# Shaping a helical minibinder against an FkbM family methyltransferase

The chosen site on this bacterial FkbM family methyltransferase poses a problem of mixed chemistry. Leucines, prolines and aromatic rings lie among acidic and basic side chains, spread over helices, strands and loops. A binder must cover the nonpolar surface while leaving the charges suitably paired or exposed to water.

Target sequence: MALPSHVLSSRAELEEVSRKKAAGVYYGDHRLLCRLLGDFLAFVDTRDLMLGPRLVLDGFWESWVTLAVARQLRPGRWCVDVGANYGYYTLLMAAACGPEGRVVACEPNPVLAETYLPQNLALNGFQDRVEICPKAVGNLHDCTVDFVLHDGDFATSSLERWSYSHASSKVQVPAITLDRLCADWPRLDLVKIDAEGAEALVWEGMQRTLRRFPHAAVVLELHLQRDPPQTVGFLHEIERAGYPLRVITYEGEVVSADAATILARPQEHWILWLVR

Starting design, a 93-residue minibinder: MRRRSRSERLEEAARTMQLLREYRRDAKRLEARLAEEWKEREKEFLEELKEDDGDGRSEEELLRELYEFDMEMYEEEKEALRELRREYRRRME

Predicted starting complex, target first:
């Protein structure tokens, strides 16, 4: 299944077509089958009030990021989706990369990694081109880490940043670095990182990978609100490593930015596009 | 003990989608109301900072207090939205 043309066209057209084709069928056990980007089928949990309204009612997530990522994908490419969640970007990657490409979807939340993600891959026929990595990507491997689960708030399931303890629980999940994951790969073309505040740890664990694949694009969501002082240091570390700061605009364009501009607007949804 | 028909599945989906629309509307209204309350609280906070400047605070001290004020407002918004989500999740069960 190739990418539909509206996903490559403009943010406005992507949103319009996706909304027009959005639909839902209830399958019991909190599972709502919906249509994403007018083309993909996906189960979404009816209790998910973070991603659910957008995915179910509108049929897309982060339309400007979707557009920018889709435009960079080609048949035969190899991609990693860190923080795959329901598989929204994984489906996009799998469709665009085709049967000769490879996608690894990393998701430590067992509910997502063991049920929703494999179901959503199978619904679209992508089981054989996507590998699910049910591990927390960071700077550690061959161990476990604590992972906080928030009932119904799947987008915020991550390392503990706040406490509403009667609505959350902890599990231990295996950890891995991207250096370990990609150790014997012949290519890597794009990594999308949304680790809910652990992005600097993911970056720390991929330095050999970045040296091996200097043309790989790293698409990285900043969570400035979760740890502002650490994020300042992280942006400077990226620049010192030789990566010009670039961001995705709301039109889906990749443009230059500087750390001062990003840090001056911590409430913005900053998505970095990093390539040497 | 009747299995759901295709018609019943479509009706349940429609009910769920309507609840999601209502949540999105109510969340937007809550955010707007909190933003208005924050503007008034911020005005009062800034006036208190100016009146309490008997010996002159450093720029760093002022920035620290503004940051702490902003974080308190942010956490209050997050908690209010969590409560709204809890209410809607109960209605979906």
């Amino acid at each position: 299944m190739a990418l539909p043309s509206h996903v490559l066209s403009s943010r406005a057209e992507l949103e319009e077509v996706s909304r027009k084709k959005a639909a839902g069928v209830y399958y019991g056990d909190h599972r709502l089958l919906c249509r994403l980007l007018g083309d993909f089928l996906a189960f979404v949990d009816t209790r998910d009030l973070m991603l659910g309204p957008r995915l179910v009612l509108d049929g897309f997530w982060e339309s400007w990021v979707t557009l920018a990522v889709a435009r960079q994908l080609r048949p035969g490419r190899w991609c990693v989706d860190v923080g795959a969640n329901y598989g929204y970007y994984t489906l996009l990657m799998a469709a665009a990369c085709g049967p000769e490409g490879r996608v690894v979807a990393c998701e430590p939340n067992p509910v997502l990694a063991e049920t929703y993600l494999p179901q959503n891959l199978a619904l679209n026929g992508f089981q054989d081109r996507v590998e699910i990595c049910p591990k927390a990507v960071g700077n550690l491997h061959d161990c476990t880490v604590d992972f906080v689960l928030h009932d119904g708030d799947f987008a915020t399931s991550s390392l503990e940043r706040w406490s509403y303890s009667h609505a959350s629980s902890k599990v231990q999940v295996p950890a891995i670095t991207l250096d370990r994951l990609c150790a014997d790969w012949p290519r890597l073309d794009l990594v999308k990182i949304d680790a809910e505040g652990a992005e600097a740890l993911v970056w720390e664990g991929m330095q050999r990978t970045l040296r091996r694949f200097p043309h790989a694009a790293v698409v990285l969501e900043l969570h400035l609100q979760r740890d502002p002082p650490q994020t300042v240091g992280f942006l400077h570390e990226i620049e010192r490593a030789g990566y010009p700061l670039r961001v995705i605009t709301y039109e889906g364009e990749v443009v230059s930015a500087d750390a001062a501009t990003i840090l001056a607007r911590p409430q913005e949804h900053w998505i970095l596009w990093l390539v040497r | 003990m009747r299995r759901r028909s295709r018609s019943e599945r479509l009706e349940e989906a429609a009910r769920t989608m309507q609840l999601l629309r209502e949540y999105r509307r109510d969340a937007k209204r809550l955010e707007a109301r909190l933003a208005e309350e924050w503007k008034e609280r911020e005005k009062e906070f800034l006036e208190e900072l100016k009146e309490d400047d008997g010996d002159g605070r450093s720029e760093e001290e002022l920035l620290r207090e503004l940051y702490e004020f902003d974080m308190e407002m942010y956490e209050e918004e997050k908690e209010a939205l969590r409560e709204l989500r809890r209410e809607y999740r109960r209605r979906m069960e």

All structures and changes in binding described here come from computation, not experiment. Each variant carries mutations in the binder and is compared with the parent sequence, the best design up to that point.

## 1. R9W/E12M/R85L

R9W/E12M/R85L gives a large predicted loss, with no reliable bound structure. In the parent, Arg9 and Glu12 of helix 1 lie against target Tyr26, while Arg85 of helix 2 touches target Leu49 and Met50 and forms a salt bridge with Asp153. Leucine cannot supply that charge, although the three mutations' effects cannot be separated.

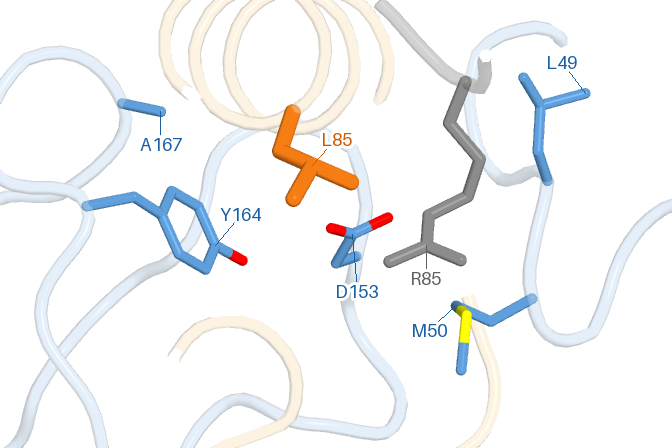
R85L is overlaid on the parent's pose near target Leu49, Met50 and Asp153, with the old side chain gray, the new one orange and target residues blue. Only one of the repeated predictions is pictured each time, with dashes for its possible hydrogen bonds; only those that persist from model to model count as bonds in the text.

## 2. R24I/K78S/R89E

A large predicted loss also follows R24I/K78S/R89E, and the binder's placement becomes uncertain. The parent's Arg24 pairs with target Asp58 and its Arg89 with target Asp153, whereas Lys78 has no stable partner. Removing both salt bridges and putting an acid near Asp153 is a plausible cause.

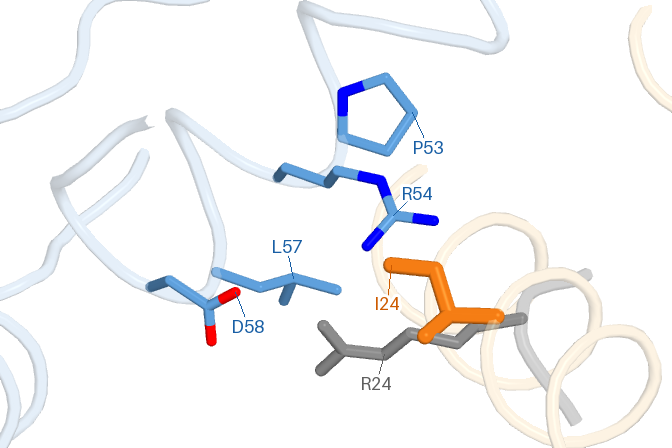
R24I is shown with target Pro53, Arg54, Leu57 and Asp58.

## 3. E12D/L20F/R21A

E12D/L20F/R21A leaves predicted binding essentially unchanged, so the parent stands. In helix 1, Phe20 keeps the leucine's contacts with target Pro53, Val56 and Leu57 and adds Thr46, Leu49 and Gly52. Asp12 still meets target Tyr26, but Ala21 only grazes target Leu57, and Arg9 loses its backbone hydrogen bond to Tyr26. These changes may offset one another.

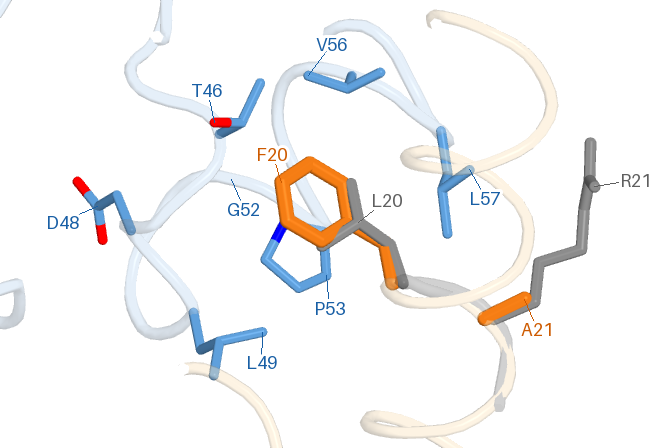
L20F and R21A appear beside target Thr46, Leu49, Pro53, Val56 and Leu57.

## 4. Y23R

On its own, Y23R produces a large predicted loss and no dependable model of the complex. Tyr23 of helix 1 rests on target Leu49 and Pro53. This nonpolar surface probably suits an aromatic ring better than a flexible, charged side chain.

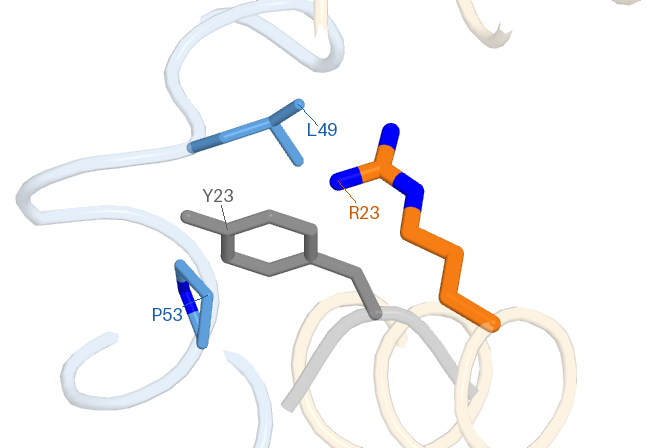
Y23R is superimposed on the parent's pose by target Leu49 and Pro53.

## 5. R86I

R86I makes no appreciable predicted difference and is not retained. Neither side chain at this helix 2 position engages the target consistently. Nearby Arg82 loses contact with target Tyr164, apparently at little cost.

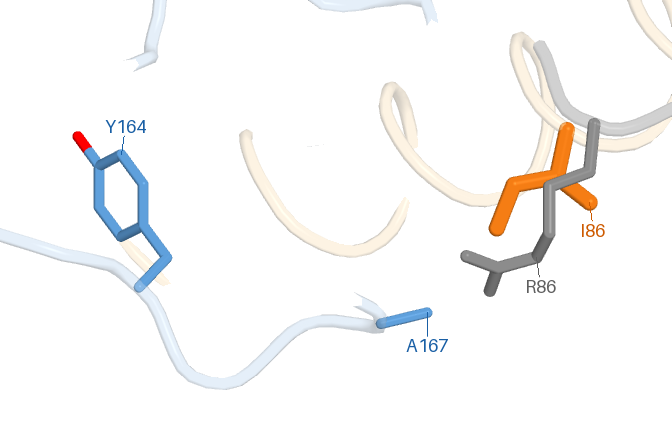
R86I is drawn with target Tyr164 and Ala167.

## 6. M17L

The result of M17L is a predicted loss. Met17 of helix 1 lies against target Leu57, whereas leucine merely brushes that residue, Gly24, Leu32 and Val56. The binder's Arg4, Arg9 and Ala13 also lose interactions with target Gly24 or Tyr26, suggesting that the branched side chain seats the helix less well.

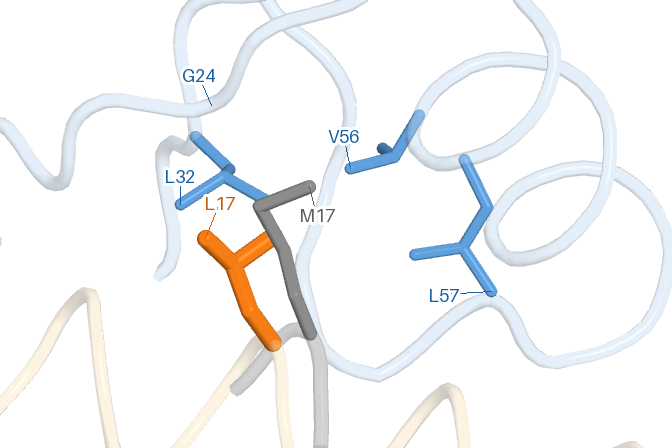
M17L is shown among target Gly24, Leu32, Val56 and Leu57.

## 7. L20V/K78A/R85V

With L20V/K78A/R85V the predicted loss is large, and no convincing binding mode emerges. Valine is shorter than Leu20, which reaches target Pro53, Val56 and Leu57, and it cannot reproduce the salt bridge from Arg85 to target Asp153. Either deficit could matter; Lys78 has no persistent contact to lose.

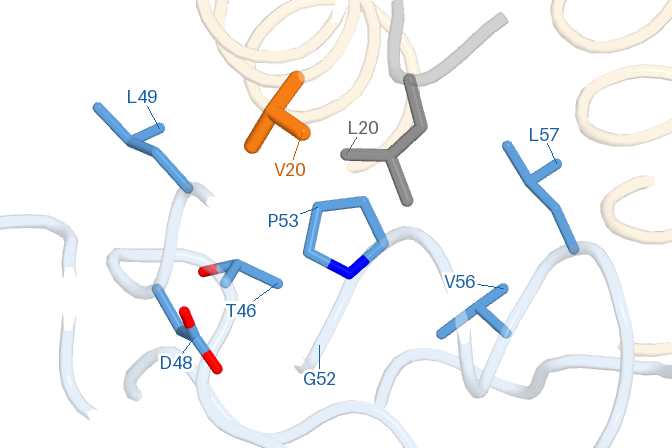
L20V appears with target Leu49, Pro53, Val56 and Leu57.

## 8. E72D

E72D brings a predicted gain and becomes the parent sequence. Glu72 of helix 2 has no regular partner, but Asp72 forms a salt bridge with Arg226 in a target loop, perhaps because the shorter side chain positions its carboxylate better. Helix 1 adjusts too: Glu12 gains a hydrogen bond to target Tyr26 and Met17 reaches target Gly24, while Arg4 and Arg9 release Tyr26.

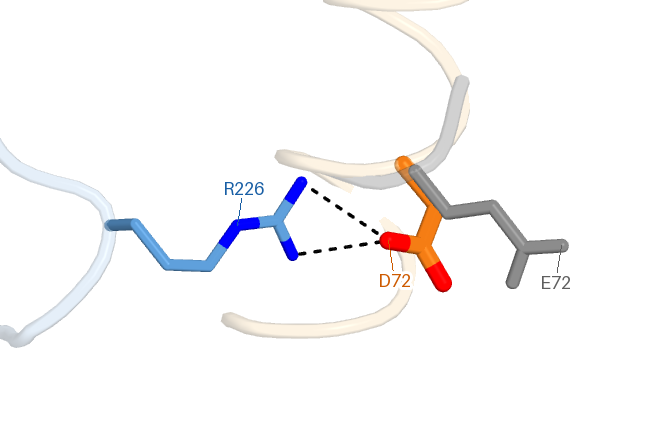
E72D is shown beside target Arg226, with the old binder overlaid on the new pose.

## 9. E79Q/R82A/R89Q

E79Q/R82A/R89Q incurs a large predicted loss. In helix 2, Gln89 preserves the arginine's hydrogen bond to the backbone of target Arg47 and touches Leu49, but gives up the salt bridge to Asp153. Ala82 no longer reaches target Tyr164, and Gln79 drops a marginal contact with target His166. Since the Tyr164 contact seems dispensable in variant 5, the missing charge at 89 is the likelier, though unproven, explanation.

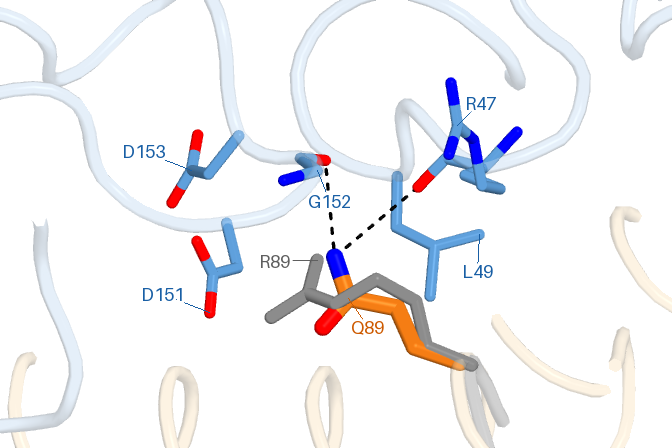
R89Q is drawn with target Arg47, Leu49, Gly152 and Asp153.

## 10. D70Y

A predicted gain accompanies D70Y, which joins E72D in the parent sequence. Asp70 of helix 2 touches target Pro266, and tyrosine extends the contact to Gln267. A broad ring probably covers this uncharged pair of loop residues better than a small carboxylate does.

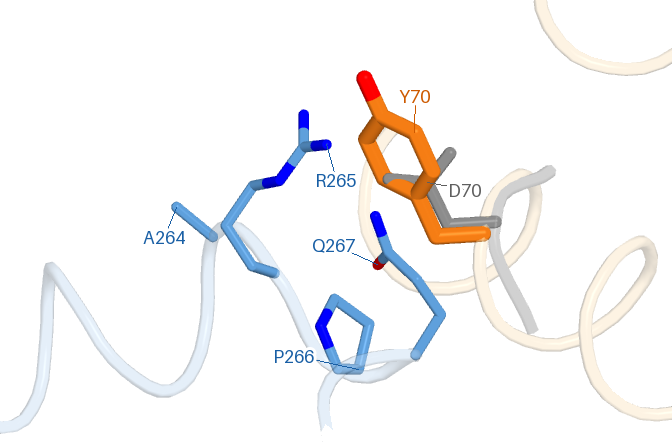
D70Y appears alongside target Ala264, Arg265, Pro266 and Gln267.

## 11. T16I

T16I leads to a large predicted loss, leaving the complex without a trustworthy structure. Thr16 of helix 1 contacts target Tyr26 and Thr46. Isoleucine replaces its hydroxyl with a larger nonpolar group, but the parent's contacts do not explain so severe an effect.

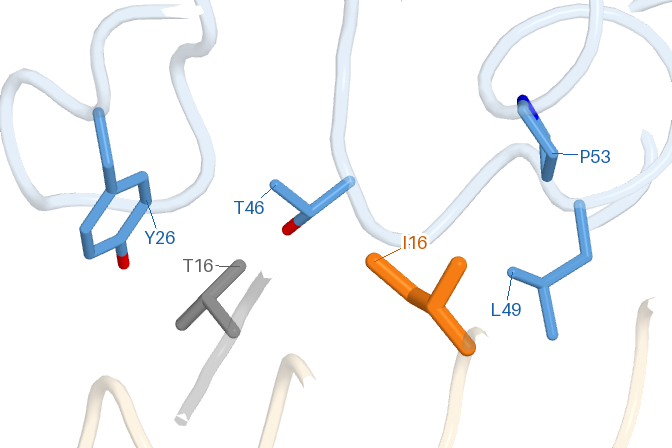
T16I is laid over the parent's pose near target Tyr26 and Thr46.

## 12. A13G/T16I/L20F

A13G/T16I/L20F yields a predicted gain, and all three mutations are carried forward. Leu20 in the current parent touches only target Leu32, whereas Phe20 also reaches Thr46, Leu49, Gly52, Pro53, Val56 and Leu57. Ile16 keeps the threonine's partners, target Tyr26 and Thr46, and Gly13 retains only a trace of the alanine's contact with Tyr26.

The effect of T16I evidently depends on its neighbours. Glycine may make room for it, or phenylalanine may anchor the helix, but no variant isolates the source of the gain.

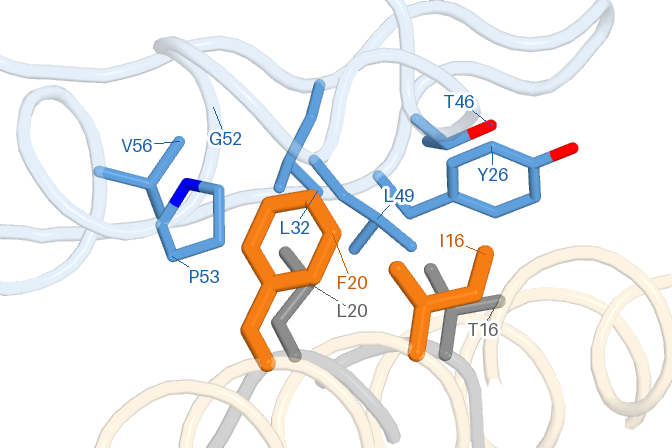
L20F and T16I are shown with target Tyr26, Leu32, Thr46, Leu49, Pro53 and Val56.

## 13. R21I

R21I is neutral in the prediction, and Arg21 stays. Both side chains lie against target Leu57, suggesting that this contact uses the arginine's hydrocarbon stem more than its charge. Glu12 loses its hydrogen bond to target Tyr26 without evident penalty.

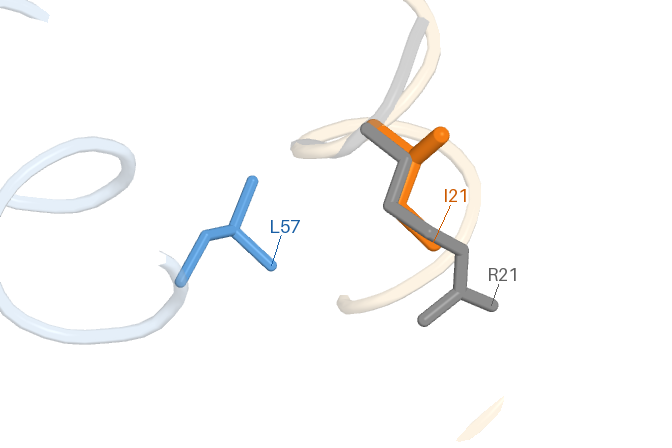
R21I is drawn next to target Leu57.

## 14. R24F/Y67A/E79K

Predicted binding holds about level with R24F/Y67A/E79K, so the parent is kept. Phe24 gives up the salt bridge to target Asp58 but spreads over Pro53, Arg54, Leu57 and Asp58. In helix 2, Ala67 retains target Pro228 while losing Leu263, Pro266 and the tyrosine's hydrogen bond to the Gln225 backbone. Lys79 drops a faint contact with target Trp162.

New contacts from the binder's Glu60 to target Pro229, and from its Leu63 to target Pro228 and Leu263, may compensate. The Arg24 salt bridge thus seems replaceable in this setting.

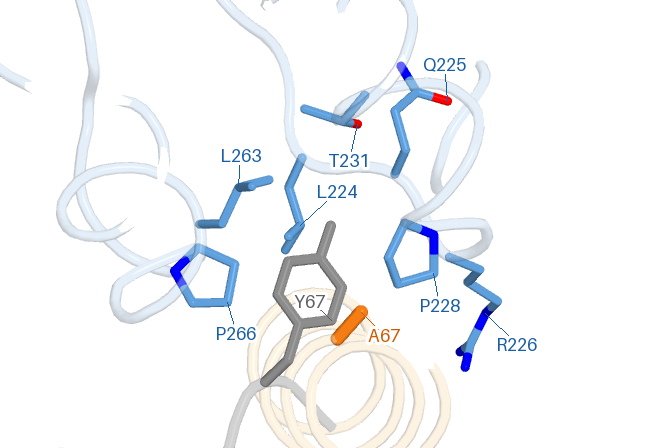
Y67A appears with target Gln225, Pro228, Leu263 and Pro266.

## The resulting design

The best design is variant 12, which carries A13G/T16I/L20F/D70Y/E72D. It shows a large predicted gain over the start, and its interface is modelled with confidence.

Final sequence: MRRRSRSERLEEGARIMQLFREYRRDAKRLEARLAEEWKEREKEFLEELKEDDGDGRSEEELLRELYEFYMDMYEEEKEALRELRREYRRRME

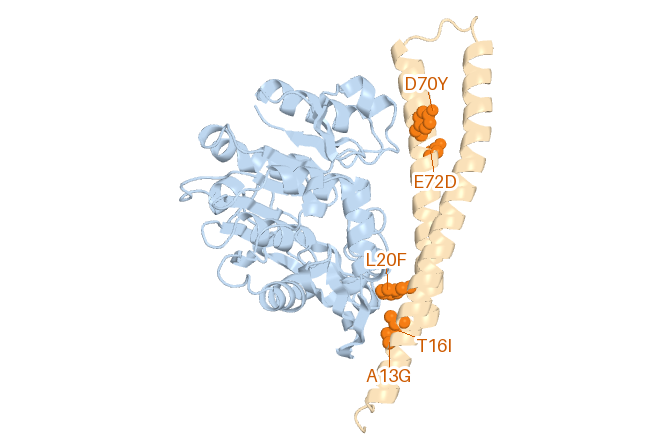
The whole final complex is shown with the target pale blue, the binder pale orange and side chains that differ from the start as orange spheres.

## What the target asks of a binder

On helix 1, the predictions favor broad nonpolar coverage of the target surface around Leu32, Leu49, Pro53, Val56 and Leu57. The best design supplies it through Phe20, unbranched Met17 and aromatic Tyr23. Ile16 meets target Tyr26 and Thr46, but is supported only in company with Gly13 and Phe20. Position 21 accepts arginine or isoleucine, and Arg24 pairs with target Asp58, although phenylalanine there is tolerated in one combination.

On helix 2, they favor an aromatic ring at 70 against target Pro266 and Gln267, and a short acid at 72 facing target Arg226, which the binder's Glu75 also engages. Arg85 and Arg89 pair with target acids, Asp153 at the start and Glu160 in the final model.

The predictions argue against arginine at 23, leucine at 17 and isoleucine at 16 alone. They also caution against shrinking residue 20 or removing the positive charge at 85 or 89, though that evidence comes only from combined mutations.